The target was a LuxR C-terminal-related transcriptional regulator from Aeromonas, possibly a single domain of the full protein. Its binding site was largely helical, with charged, small polar and a few hydrophobic side chains.

Target sequence: MLGHRYIGPAVKVLLANAGLAHHDNINPLTAKESEVVRLLASGMSVTQVADNLHRSVKTISTQKKSAMIRLGITSDSALFDYAKSSGLC

Starting design, an 86-residue minibinder: SDADLKKMAKGFVKAIKADDGGDVDEEDVRDLAESLLGVFRQKAEEAPGKSLEEIAEEAINLYAEDPYLRRVKDRGIREALEALNQ

This is the structural model for those sequences.
């Protein structure tokens, strides 16, 4: 990445080349996954999110991991960066 | 097929629920199945030549990297694949 001008178009081209289903998906996450990611990006732990939403920890962990897999993200810091850049928080 | 991917997702949810001791309720089951199906669909689209067994194993191995899901790996793969025969 060379700087401020090129972040969006390169990512959009990569998504277009990855598959036919990705072109119209502004937010590839489900509503529940988006909610989980937003709360985690605000500084909550998985356990705190589970308590907040009244869900099992396994449910929250699964939704977090599903989001990461679908976004191709392998670290929590990258997931939080995604949440900020995509407007989730 | 998409129907097969749905069966695999339901099988994996069954394994997650069995390991949880009853904290995963029926609303959680629905939400888990939706999330798992989304991952299975993407893996299938990225690699159309892979078998359903390969897709299930690869996806579930990624989930098992999470410490809360690590114990579910072997049962999760088994339940996902057994669901295809139902």
């Amino acid at each position: 990445m060379l700087g401020h001008r090129y972040i969006g178009p390169a990512v959009k081209v990569l998504l277009a080349n990855a598959g036919l289903a990705h072109h119209d998906n502004i937010n590839p996450l489900t509503a529940k996954e988006s909610e989980v990611v937003r709360l985690l990006a605000s500084g909550m732990s998985v356990t705190q999110v589970a308590d907040n939403l009244h869900r099992s920890v396994k449910t929250i962990s699964t939704q977090k991991k599903s989001a990461m897999i679908r976004l191709g993200i392998t670290s929590d810091s990258a997931l939080f960066d995604y949440a900020k850049s995509s407007g989730l928080c | 097929s998409d129907a097969d991917l749905k069966k695999m997702a339901k099988g994996f949810v069954k394994a997650i629920k069995a390991d949880d001791g009853g904290d995963v309720d029926e609303e959680d089951v629905r939400d888990l199945a939706e999330s798992l199906l989304g991952v299975f669909r993407q893996k299938a689209e990225e690699a159309p030549g892979k078998s359903l067994e390969e897709i299930a194993e690869e996806a579930i191995n990624l989930y098992a990297e999470d410490p809360y899901l690590r114990r579910v790996k072997d049962r999760g793969i088994r339940e996902a694949l057994e669901a295809l025969n139902q």

All structures and binding effects described here were computed, and none were measured.

The binder's second helix ran along the site, from target R55 and K32 to target I69 and R70. Its first helix met target K58, while its third helix and the following loop covered target residues between V57 and I69. Each variant was compared with its parent, the best design up to that point. Substitutions always refer to the binder.

Variant E34D was predicted to preserve affinity. In the second helix, E34 had rested against target T30, and the shorter aspartate made no lasting contact. That contact therefore seemed dispensable. The parent was retained.

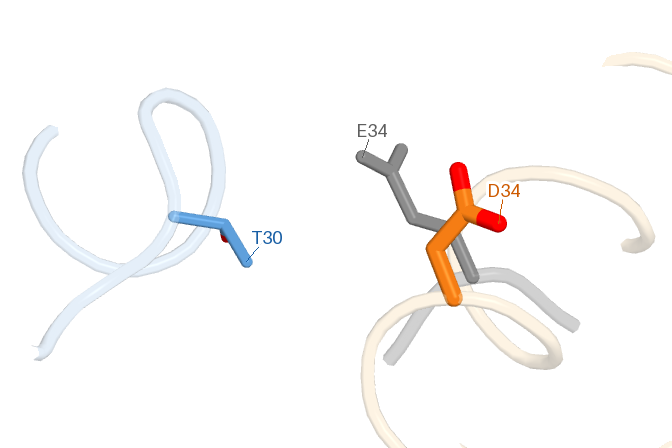
E34D near target T30, with the old side chain in gray, the new one in orange and target residues in blue. Each close-up shows one of several predicted models, with close polar atoms joined by dashes; some don't hold up in repeat predictions, and the text doesn't count them.

Per the model, D28E probably boosted affinity. D28, in the second helix, had formed a salt bridge with target R55 and touched target T59. Glutamate lost the bridge but lay against both residues, hydrogen bonding to target T59 and to the side chain and backbone of target S56. Its extra methylene apparently brought the carboxylate within reach of these donors. This variant became the parent.

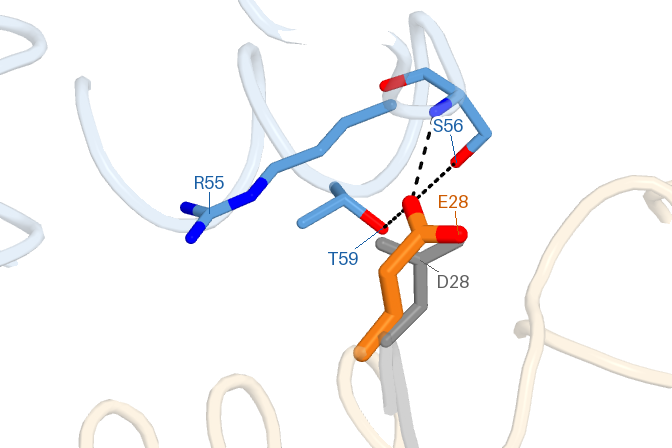
D28E with target R55, S56 and T59.

Together, V24I and Y68H left the design a stronger predicted binder. Both lay in loops. V24 had only grazed target S56 and T59, whereas the larger isoleucine settled against S56. Histidine lost the tyrosine's contact with target V46 but kept those with target V57 and S61, along with a backbone hydrogen bond to target K58. Binder D20 also replaced E28 in bonding to the target S56 side chain. The gain could not be assigned to either substitution, and both were carried forward.

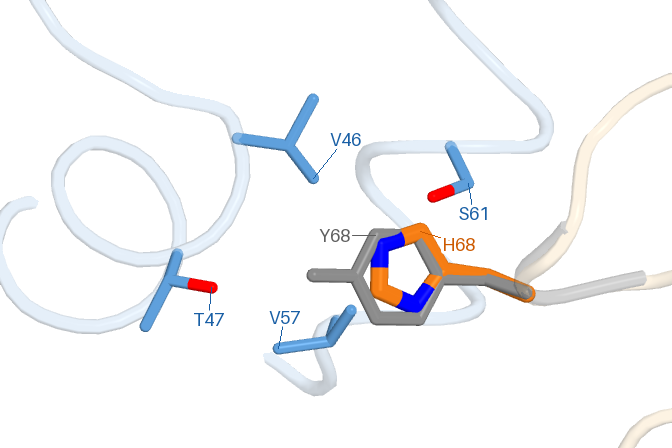
Y68H with target V46, T47, V57 and S61.

As a result of E28Y, Q42E and L62Q, much predicted affinity was lost. No reliable binding arrangement emerged, so only the old contacts offered clues. Tyrosine removed the carboxylate that bonded to target S56 and T59. Glutamate removed the Q42 amide that bonded to the backbone of target I69, and glutamine replaced a third-helix leucine lying against that same isoleucine. Any of these could have been responsible, and the parent was kept.

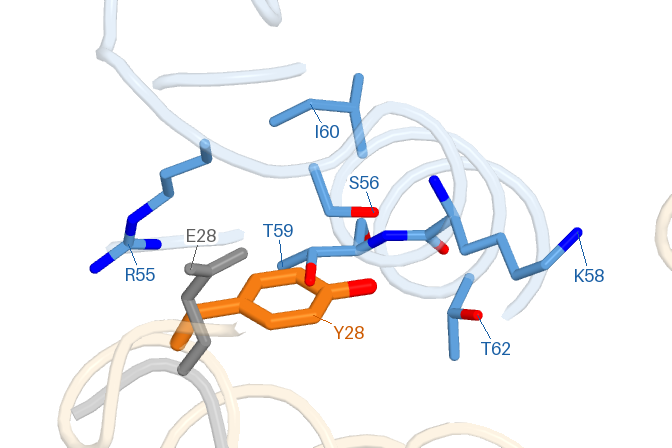
E28Y with target R55, S56, K58, T59, I60 and T62, the variant laid onto the parent's pose.

Of the parent and the E27K, L62V, L69Y variant, the better predicted binder was by far the parent. The variant could not be placed on the target with confidence. E27, in the second helix, had formed salt bridges with target K32 and R55, which lysine would be expected to repel. Valine shortened the side chain touching target I69, and tyrosine may have crowded the loop where L69 met target K58, S61 and T62.

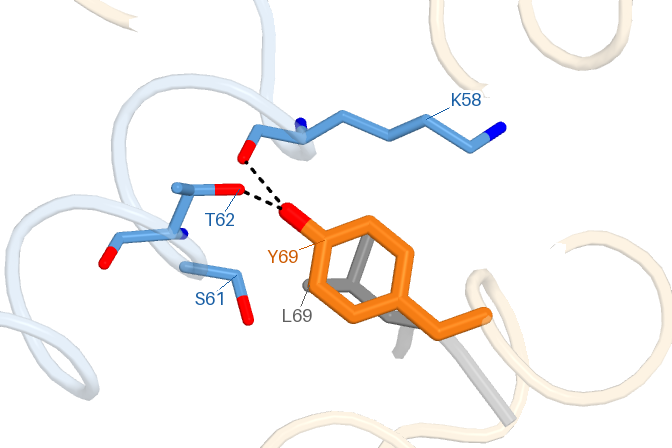
L69Y with target K58, S61 and T62.

When A33V was modeled, the stability of the complex was essentially unaffected. Neither side chain at this second-helix position made steady contact with the target, and the substitution was set aside.

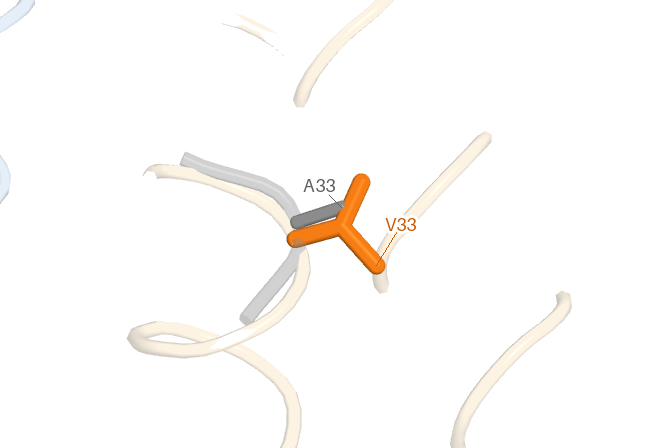
A33V, with no target residue close enough to be drawn.

The variant combining E28D and Q42A was predicted to lower affinity. Aspartate recovered the salt bridge with target R55 but gave up the hydrogen bonds to target S56 and T59. Alanine lost the bond to the target I69 backbone and scarcely reached target R70. The result agreed with the earlier preference for glutamate at position 28, although Q42A may have contributed. The parent was retained.

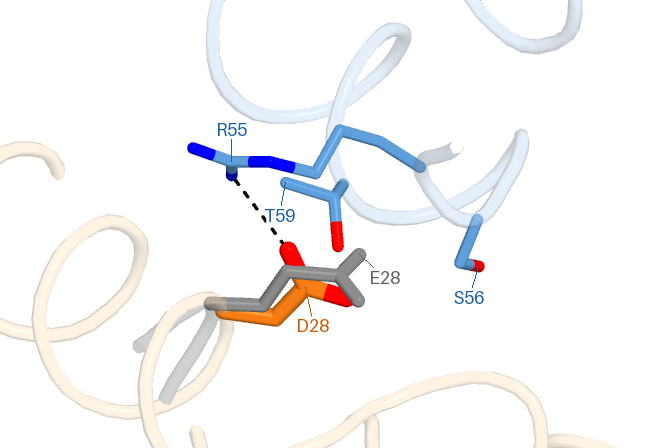
E28D with target R55, S56 and T59.

According to the model, A33V, L36V and E46Q together probably raised affinity. All lay in the second helix. V33 again stayed clear of the target, V36 only brushed target T62 and S66 where leucine had rested on T62, and Q46 came into faint contact with target A10. These contacts did not explain the gain. A33V had been neutral alone, which pointed to the other substitutions or to the combination. This variant became the parent.

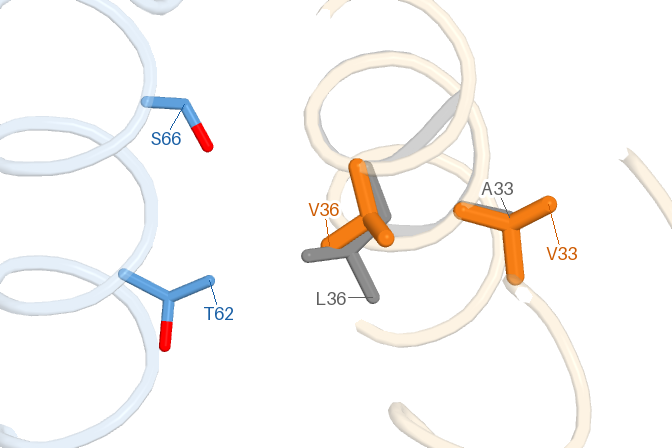
L36V and A33V with target T62 and S66.

D31N, Y63N and L69E left the design a far weaker predicted binder, with no dependable pose, and were discarded. Asparagine at second-helix position 31 removed the charge that paired with target K32. In the third helix, Y63 had spread across target T62, K65, S66 and I69 and hydrogen bonded to S66, a span that asparagine was unlikely to cover. Glutamate put a charge where L69 had leaned on target T62.

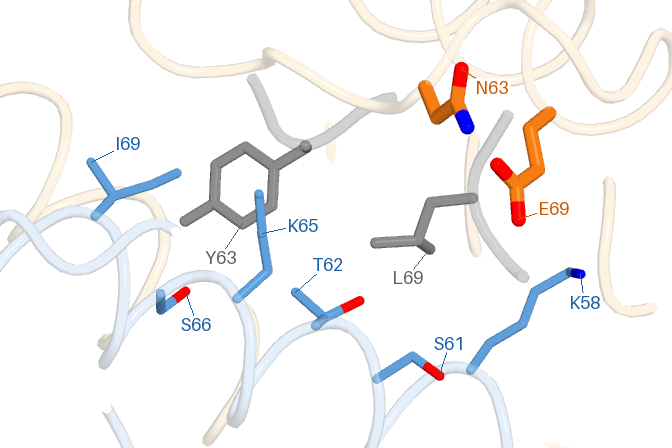
Y63N and L69E with target K58, S61, T62, K65, S66 and I69, the variant laid onto the parent's pose.

With D19L, D31S and L69A, predicted affinity was largely lost, and the binder's position became uncertain. D19, in the first helix, had paired with target K58, and D31 with target K32. Neutral replacements could form neither salt bridge, while alanine offered little surface to target T62. The individual costs could not be separated, and the parent was kept.

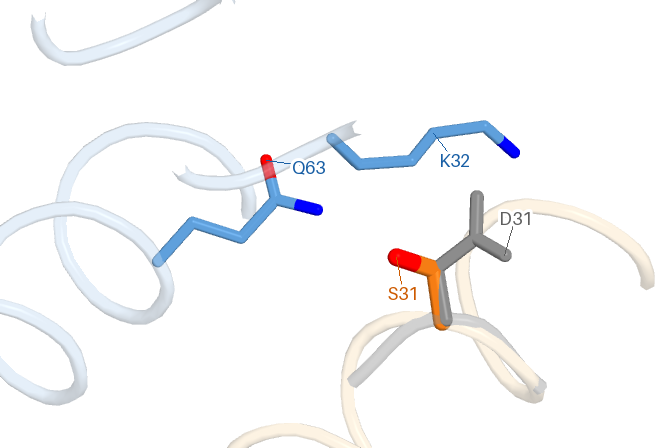
D31S with target K32 and Q63, the variant laid onto the parent's pose.

Between the parent and the E27D, E28G, S35M variant, the model strongly favored the parent. Neither D27 nor G28 held the target, so the salt bridges to target K32 and R55 and the hydrogen bonds to target S56 and T59 at these positions disappeared. Methionine, further along the same helix, touched target E33 and Q63 but lost the serine's hydrogen bond to E33. The added bulk apparently could not compensate for the missing polar interactions.

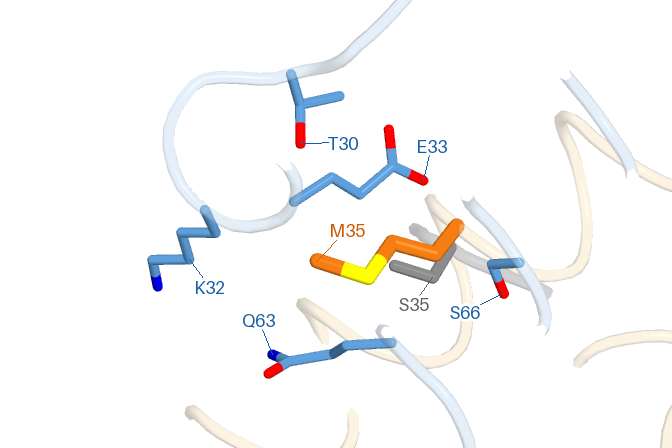
S35M with target T30, K32, E33, Q63 and S66.

When E34Q, Q42Y and L69T were modeled, the complex was destabilized. Q34 let go of target T30. Tyrosine lay against target I69 and R70 but lacked the hydrogen bond that Q42 made to the R70 backbone in this parent. Threonine only skimmed target S61 and T62. Since losing the T30 contact had been harmless before, positions 42 and 69 were the likelier causes. The parent was retained.

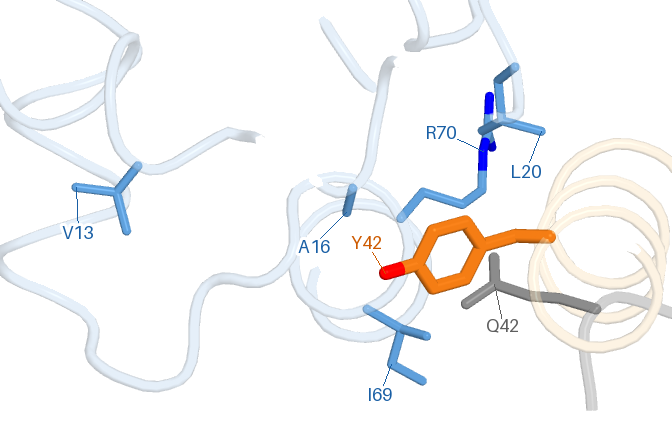
Q42Y with target V13, A16, L20, I69 and R70.

Variant G38S was predicted to leave affinity about the same. In the second helix, serine rested against target R70, which glycine had hardly reached. The extra contact brought no evident benefit, and the substitution was not adopted.

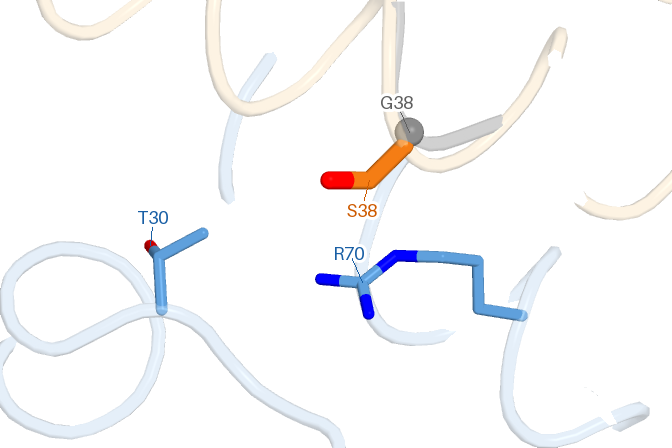
G38S with target T30 and R70.

By the model's estimate, V39L probably lowered affinity. The neighboring V39 had nestled among target S66, I69 and R70, whereas leucine touched only I69 and R70. Elsewhere, binder Y63 lost contact with target I69 and binder E27 lost its bridge to target K32, although some new contacts formed. The longer side chain may have shifted the helix out of a close fit. Valine was kept.

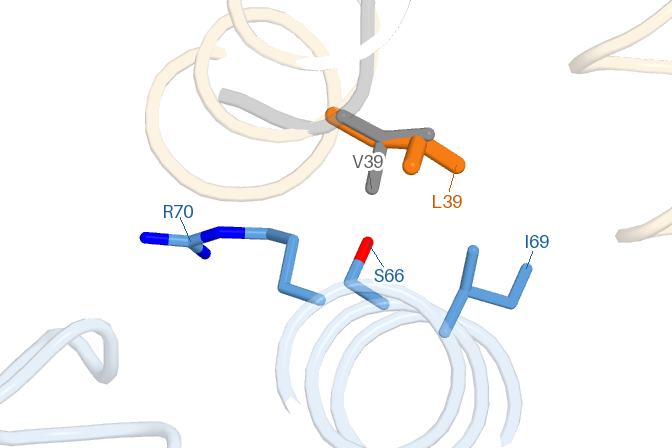
V39L with target S66, I69 and R70.

E28W, V39M and Q42D left the design a much weaker predicted binder and were rejected. Tryptophan touched target K32, L53, R55, T59 and I60, but made none of the glutamate's hydrogen bonds. Methionine retained only target I69, and aspartate lost hold of target R70. Broad contact at position 28 did not offset the combined losses.

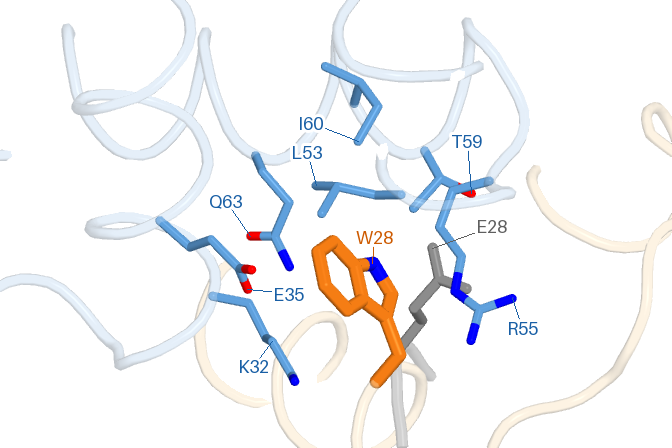
E28W with target K32, E35, L53, R55, T59, I60 and Q63, the parent laid onto the new pose.

With Y63H and H68N, predicted affinity was neither gained nor lost. H63 no longer reached target T62, but preserved the contacts with target K65, S66 and I69, including the hydrogen bond to S66. N68 lost target V57, gained a hydrogen bond to target S61 and kept its backbone bond to target K58. Smaller polar residues thus appeared able to do similar work. The parent stood.

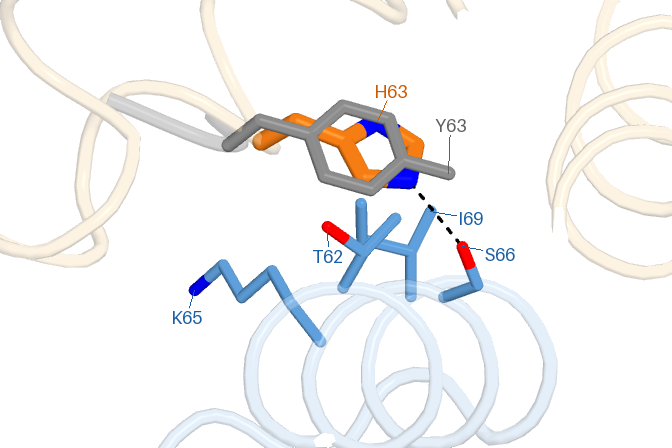
Y63H with target T62, K65, S66 and I69.

Of the parent and the V33I variant, neither was the better predicted binder. Isoleucine, like alanine and valine before it, made no persistent contact with the target, and the parent was retained.

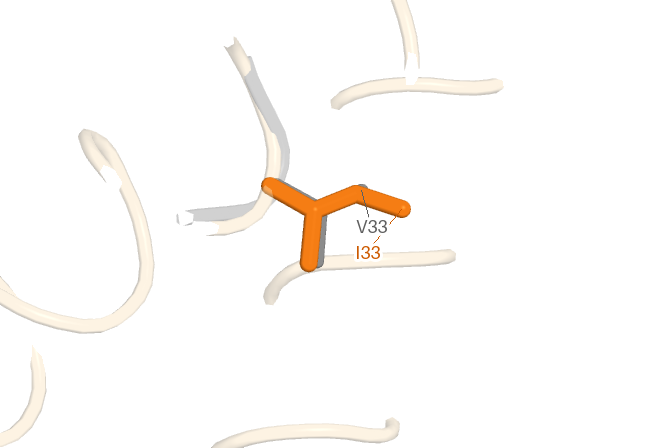
V33I, with no target residue close enough to be drawn.

The best design overall carried V24I, D28E, A33V, L36V, E46Q and Y68H. It was predicted to bind far better than the starting design, and its interface was modeled with confidence.

Final sequence: SDADLKKMAKGFVKAIKADDGGDIDEEEVRDLVESVLGVFRQKAEQAPGKSLEEIAEEAINLYAEDPHLRRVKDRGIREALEALNQ

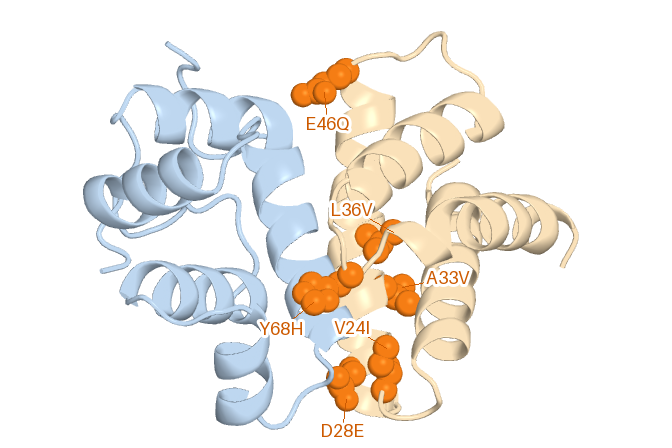
The final complex, with the target in pale blue, the binder in pale orange and side chains that differ from the start as orange spheres.

For this target, the predictions favored acidic binder residues facing the basic side of the site: D19 toward target K58, E27 toward target K32 and R55, and D31 toward target K32. The clearest single preference was for glutamate at position 28, long enough to hydrogen bond with target S56 and T59. Further along, they favored a compact valine at 39 among target S66, I69 and R70, a glutamine at 42 bonding to the target backbone, a hydrogen-bonding ring at 63, and leucines at 62 and 69 against target I69 and T62. Binder positions 33, 34 and 38 tolerated the modest changes tried.

The predictions argued against lengthening residue 39 and against shortening residue 28. They also disfavored removing or reversing the interface's negative charges, placing a bulky aromatic at 28, and replacing Q42 or L69, although these lessons came from combined substitutions and were less certain for any one position.